# Editing a nanobody against a bacterial MSMEG_0570 family protein

The target is a bacterial nitrogen starvation response protein of the MSMEG_0570 family, and the sequence used may be just one domain of it. The site combines two strands, helical segments and neighbouring loops, with aromatic and positively charged side chains close together.

Target sequence: MRFHIRWPDGRAEACYSPSLVIKEHLDVGASYPLADFLARSRTALTIASDRVEAKYGFPCSRALGQLARIEAAARAFSDTPNPCVHVDAFEE

Starting nanobody (VHH): QVQLQESGGGLVQAGGSLRLSCAASGRSISDYDMGWFRKAPGKEREFVAAIDSITGITYYADSVKGRFAFSRDNAKNTVYLQMNSLKPEDTAVYYCVAIDEDSSFSVETDDGEYWGQGTQVTVSS

Computed backbone of the complex, before any changes:
């Protein structure tokens, strides 16, 4: 499944999750302060990878790779005052 | 849709070896995490071995480490399970699985899971 976000500069991104658990941590139509979005994303994608490992016996490298990409992209906004990330939609 | 066909099962004595094959058609195995599971009568289906399509890292259940070897041949669109030092407790139906984590996959559903029909491995004492 995917969660569609919008970065503080207006750029859209389709983010990957191997689990529906992201829907428990993010709400469609909500805007989050960047730090809060990062904390929610880290928690949800870590749980998602753990669920894949519990079912299939190995971690989800795509989930952990998506988290790394989110954290890397967030560094571009370190000088942005009050940066927010918007959740546009879930794609199932 | 990927389609999977297992082969190479049979009857073997304890300490013997078998090589399972899983031929894929429809899509390339490089697009999937590929794995082997097994089901014995009266037990739940258990993980045996897998390869991560992105990292190429192989994983093994503790019960088979050092005895089983997972490999893939992208040119033949086939994955293999080399089973050595077989024990009676290895007796099961062995299933090949492909997991498409790039689609509408979610771990809470069976969407993006593709299973072969299984091959019987019987290890006599």

Numbering is sequential along each chain and follows no antibody scheme. All structures and binding outcomes here were computed, not measured.

In the starting model, the binder's CDR3 ran across target M1, R2, Y16, P18, S19 and L20, and reached R51, V52, K55, Y56 and R62 in the helices. CDR1, CDR2 and two framework phenylalanines gathered around the target stretch from Y56 to R62. Each mutant was made from the running best and compared with it. Edited positions always belong to the binder.

## D102I

Here D102I was predicted to keep binding steady. In CDR3, D102 had made a backbone hydrogen bond to target R2 and a salt bridge with target R62. Isoleucine kept the hydrogen bond but, being uncharged, lost the bridge. That ion pair apparently contributed little. The starting design remained the running best.

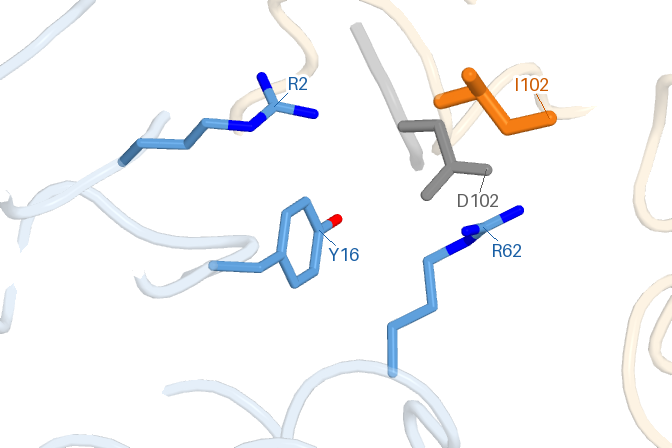
D102I beside target R2, Y16 and R62, with the old side chain gray, the new one orange and target residues blue, as in all the close-ups. Here and below, any dashes link polar atoms that lie close in one sampled model; a bond that most other predictions lack is treated as absent in the text.

## S103D

Predicted binding strength for the S103D mutant was higher than for the running best. This CDR3 serine had only grazed target M1 and R2. Aspartate formed salt bridges with both target R2 and R62, and its backbone hydrogen-bonded to the backbone of target M1. A carboxylate within reach of two arginines probably helped anchor the loop. S103D was carried forward.

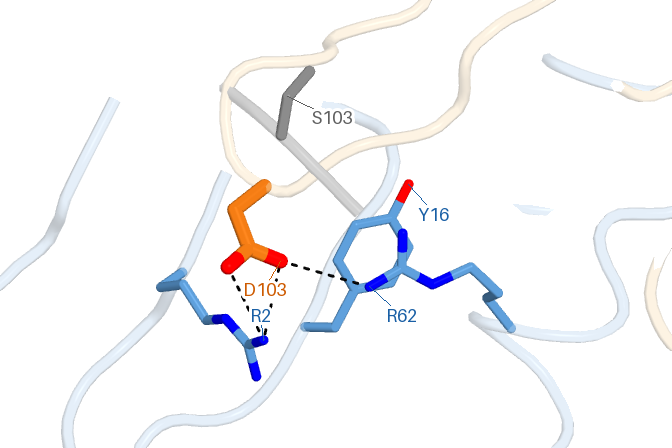
S103D with target R2, Y16 and R62.

## T55N

The T55N mutant was expected to associate about as readily as the running best. In CDR2, threonine had barely reached target S61, and asparagine did no more. Exchanging small polar residues at the rim seemed to matter little, and T55 stayed.

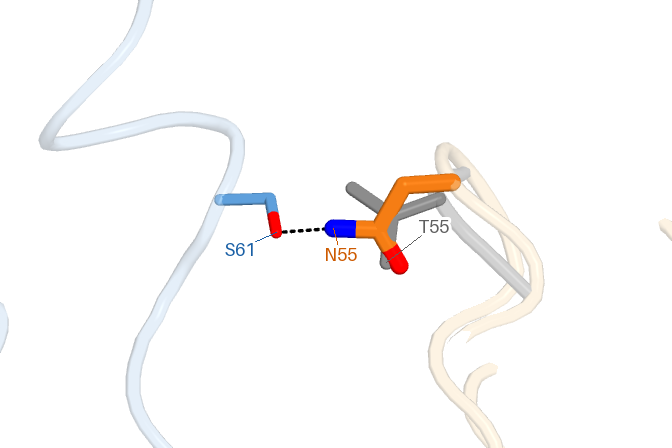
T55N next to target S61.

## E108W

As for E108W, the modelled binder ended up binding far worse. E108 in CDR3 had hydrogen-bonded to target S19 and the backbone of L20, packed against both, and formed a salt bridge with target R51. The mutant could not be placed confidently on the target, so its contacts are unknown. A bulky, neutral indole presumably cannot replace a carboxylate that accepts hydrogen bonds and pairs with a charge. The edit was dropped.

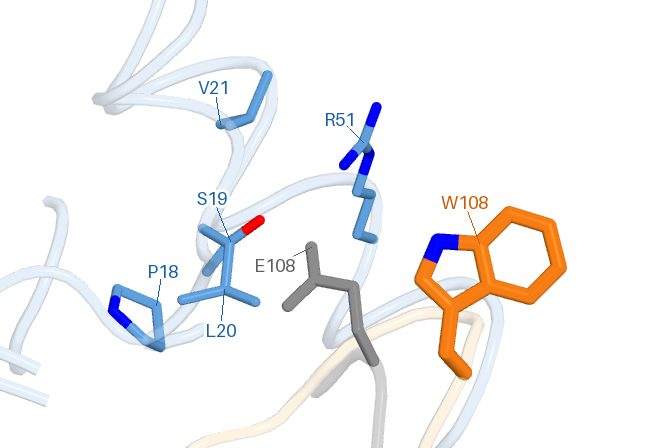
E108W laid onto the earlier design's pose, with target P18, S19, L20, V21 and R51.

## Y59P

The computed verdict on Y59P was reduced binding. The CDR2 tyrosine had packed against target F58 and P59, whereas proline reached only F58. Elsewhere, binder D103 came close to the like-charged target E91. Losing the broad aromatic face is a plausible cause, though that repulsion or proline's backbone constraints could have contributed. Y59 was retained.

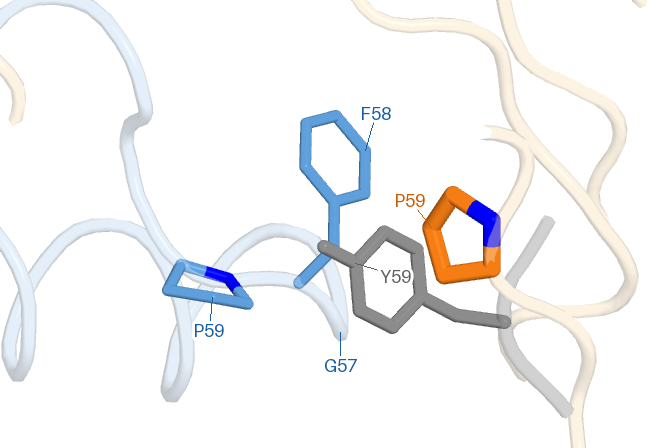
Y59P against target G57, F58 and P59.

## I54E

With I54E on the binder, predicted affinity roughly matched the running best. Isoleucine in CDR2 had packed against target R62, and glutamate did the same without forming a salt bridge. Putting an acid near an arginine does not guarantee a useful pairing. I54 stayed.

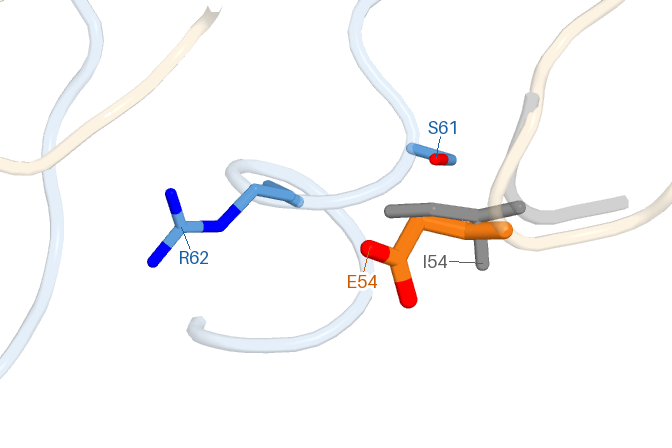
I54E near target S61 and R62.

## E113W

Here E113W lowered predicted binding sharply. Late in CDR3, E113 had formed a salt bridge with target K55, and had both hydrogen-bonded to and packed against target Y56. No reliable bound arrangement emerged with tryptophan. Lost polar contacts, excess bulk or a disturbed loop could each be responsible, and this one substitution cannot separate them. E113 was kept.

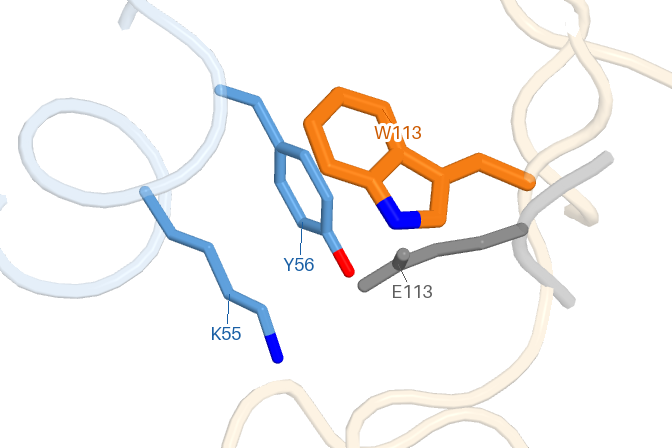
E113W with target K55 and Y56.

## E101M

Binding strength for the E101M mutant was computed to be higher than for the running best. The CDR3 glutamate had made backbone hydrogen bonds to target Y16 and R62. Methionine preserved these and added packing against target V52, although binder D103 lost its salt bridge with R62. A flexible, nonpolar side chain probably suits the surroundings of V52 better than a charged one. E101M joined S103D in the running best.

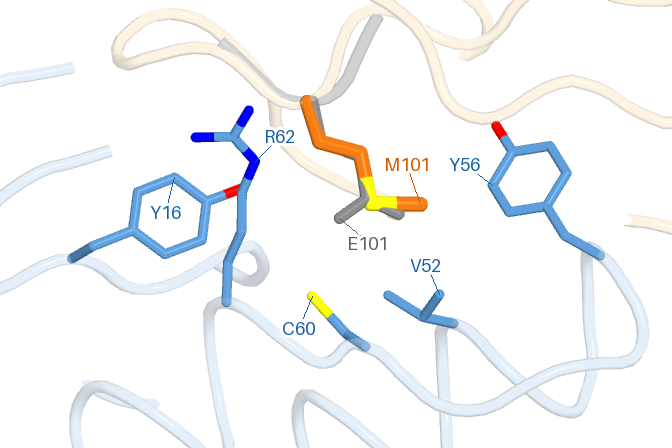
E101M among target Y16, V52, Y56, C60 and R62.

## S104G

The S104G mutant was predicted to associate as readily as the running best. Neither serine nor glycine had a lasting target contact at this CDR3 position, and glycine's extra flexibility made no evident difference. The edit was not adopted.

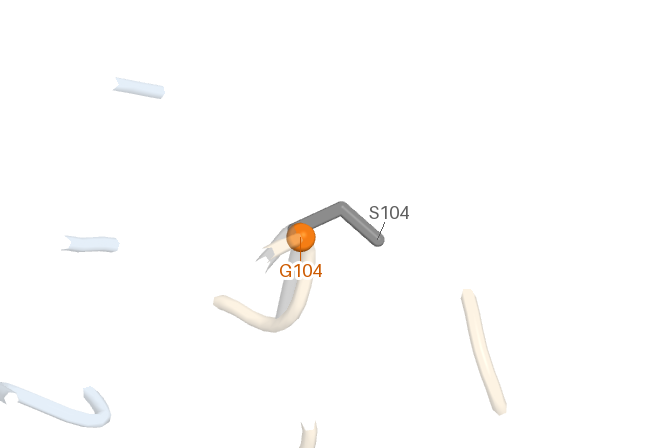
S104G, with no target residue close enough to be drawn.

## E108S

As for E108S, the binder was expected to bind far worse. Serine held none of glutamate's contacts with target S19, L20 and R51, probably because it is short and uncharged.

Other contacts shifted too. Binder D103 lost its backbone hydrogen bond with target M1, along with its packing and salt bridge with R2. Binder D102 picked up a bridge to R2, while binder F47 and D52 gained packing on target F58 and S61, respectively. These gains evidently did not compensate, and E108 stayed.

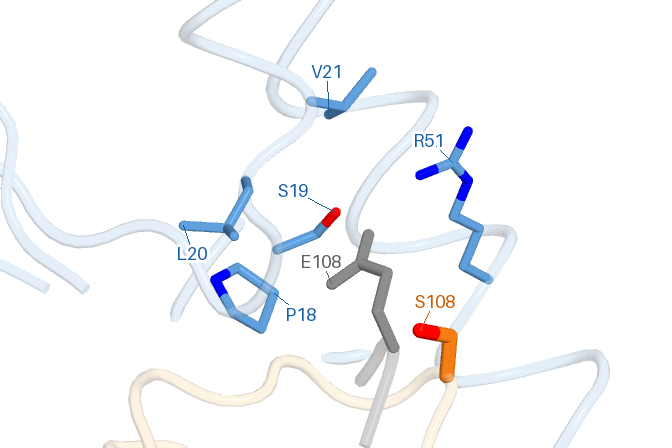
E108S with target P18, S19, L20, V21 and R51.

## S106L

The predicted verdict on S106L was improved binding. Serine in CDR3 had packed only against target L20, while leucine reached M1, S19 and L20. Its larger nonpolar surface seems well suited to lying between a methionine and a leucine.

Binder M101 also gained packing on target F58 and C60, and binder D103 recovered its bridge to target R62, although binder F105 lost a backbone hydrogen bond with target M1. Some of the benefit may therefore have come from the loop settling differently. S106L was carried forward alongside E101M and S103D.

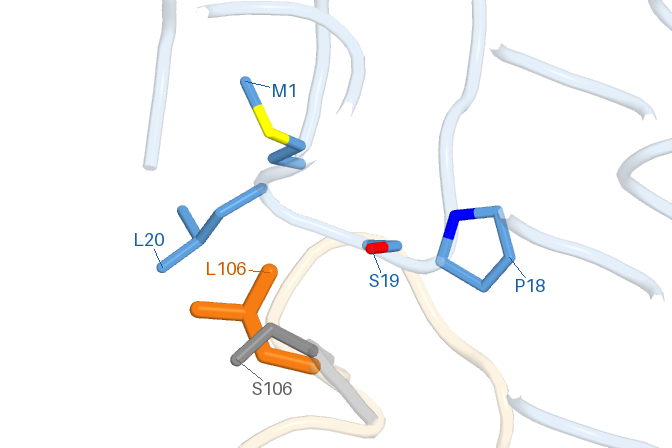
S106L beside target M1, P18, S19 and L20.

## Y59R

With Y59R on the binder, modelled affinity decreased relative to the running best. Arginine still packed against target F58 and P59, as tyrosine had, but binder I99 lost its contact with F58. Touching the same residues was not enough. A flexible, charged chain probably fits these two rings less well than an aromatic side chain does. The edit was discarded.

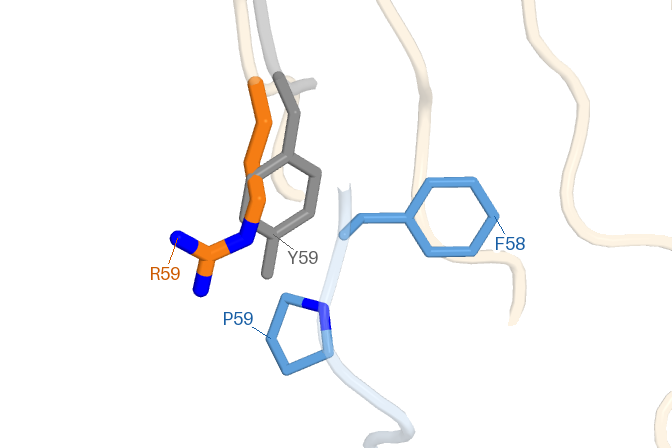
Y59R against target F58 and P59.

## Y59E

Here Y59E lowered predicted binding by a large margin. Glutamate kept tyrosine's contact with target F58 but lost the one with P59, and it brought a negative charge to a nonpolar patch. Since proline and both kinds of charge fell short, the likeliest common explanation is the missing aromatic ring. Y59 stayed.

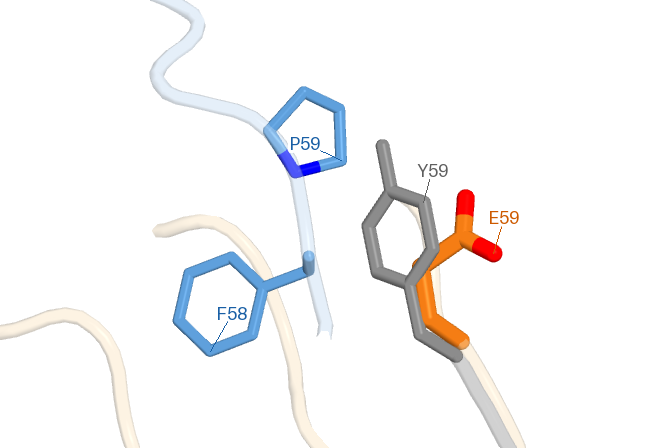
Y59E against target F58 and P59.

## E108D

Computed binding strength for the E108D mutant was far lower than for the running best. Aspartate preserved the salt bridge with target R51 but lost the hydrogen bonds and packing at target S19 and L20. Charge alone was therefore insufficient. Together with tryptophan and serine, this suggests that the position needs a carboxylate at glutamate's length, one methylene longer than aspartate. E108 was retained.

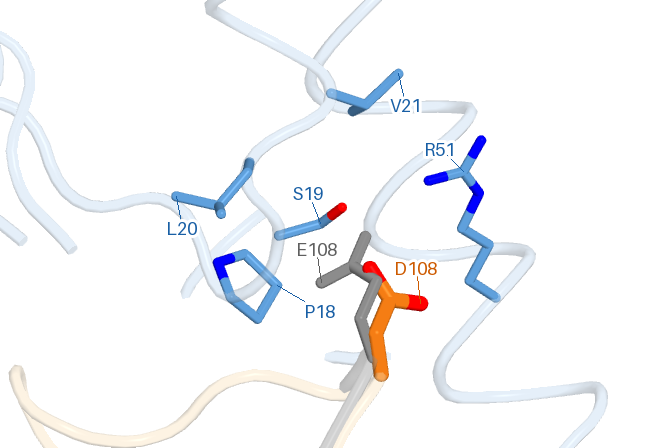
E108D with target P18, S19, L20, V21 and R51.

## I99V

The I99V mutant was expected to associate about as readily as the running best. Near the start of CDR3, isoleucine had packed against target Y56 and F58, and the smaller valine touched only Y56. This position's contact with F58 seemed dispensable, but removing it brought no advantage, so I99 stayed.

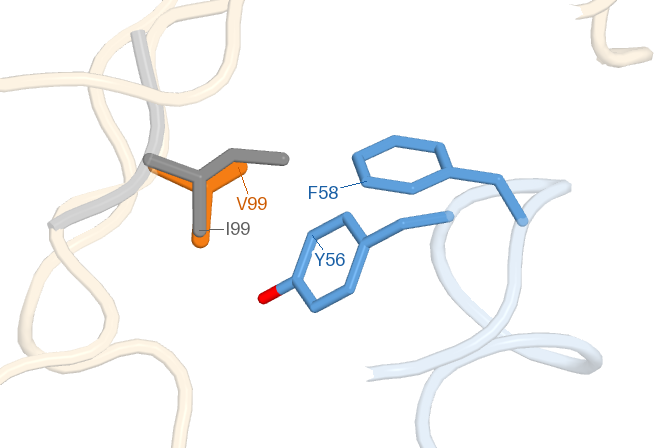
I99V near target Y56 and F58.

## F105W

As for F105W, the binder ended up binding worse in the prediction. The CDR3 phenylalanine had packed against target P18 and Y56. Tryptophan kept both contacts and added target V52, but binder E108 lost its packing on target L20. The larger ring may have nudged the loop and disturbed that sensitive glutamate. F105 was kept.

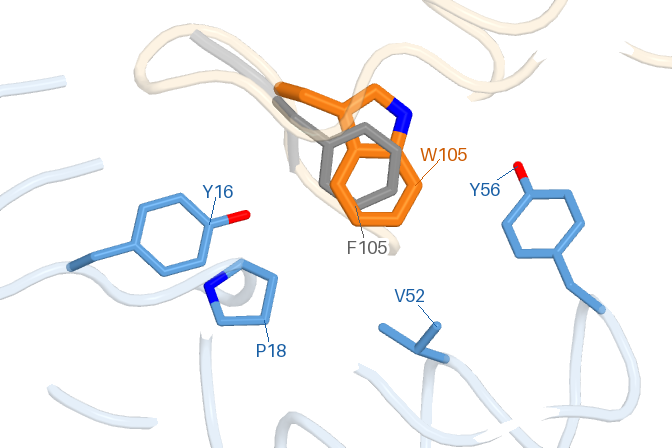
F105W among target Y16, P18, V52 and Y56.

## D102G

The computed verdict on D102G was essentially unchanged binding. By this stage D102 only brushed target Y16 and R62, and glycine did likewise. As with isoleucine earlier, the aspartate side chain appeared unnecessary. The running best stayed as it was.

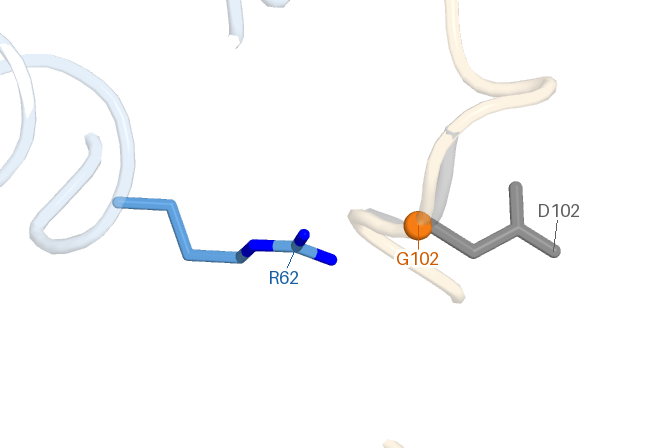
D102G near target R62.

## The overall best design

The best design was E101M/S103D/S106L, with all three edits in CDR3. It was predicted to bind far better than the starting nanobody, and its interface was modelled with confidence.

Final sequence: QVQLQESGGGLVQAGGSLRLSCAASGRSISDYDMGWFRKAPGKEREFVAAIDSITGITYYADSVKGRFAFSRDNAKNTVYLQMNSLKPEDTAVYYCVAIDMDDSFLVETDDGEYWGQGTQVTVSS

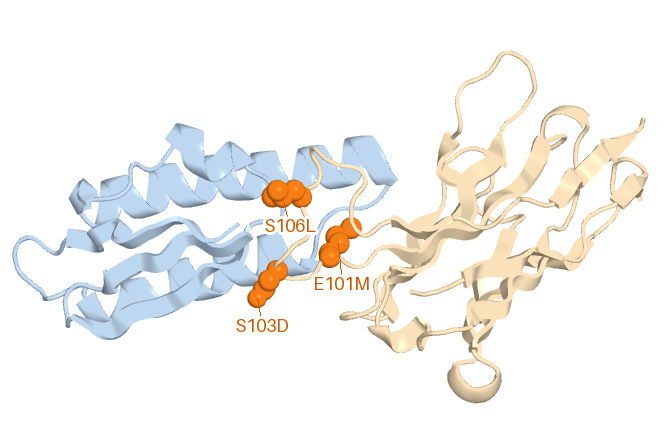
The whole final complex, with the target pale blue, the binder pale orange and the side chains that differ from the start shown as orange spheres.

## What this target wants from a binder

The predictions favor acids placed where they can reach specific partners. Binder 108 called for glutamate, which links target S19, L20 and R51. Aspartate at binder 103 paired with target R2 and R62. Glutamate was also far preferable to tryptophan at binder 113, where the final model showed contacts with target Y56 but no longer a bridge to K55.

They also favor nonpolar side chains of suitable size: methionine at binder 101 against target V52, F58 and C60, and leucine at 106 against M1, S19 and L20. Aromatic packing was best served by tyrosine at binder 59, on target F58 and P59, and phenylalanine at 105, on P18 and Y56.

Other binder contacts went untested, so their preferences are unknown. These included V107, T109 and D110 around target K55, D33 and A50 on F58, D52 on S61, and framework F37 and F47 on Y56 and G57. Binder positions 54, 55, 99, 102 and 104 tolerated the substitutions tried without a predicted gain.

The models argue against shortening or replacing E108, putting proline or a charge at 59, and introducing tryptophan at 105 or 113. Keeping a salt bridge or adding a contact did not by itself protect predicted binding when the surrounding fit suffered.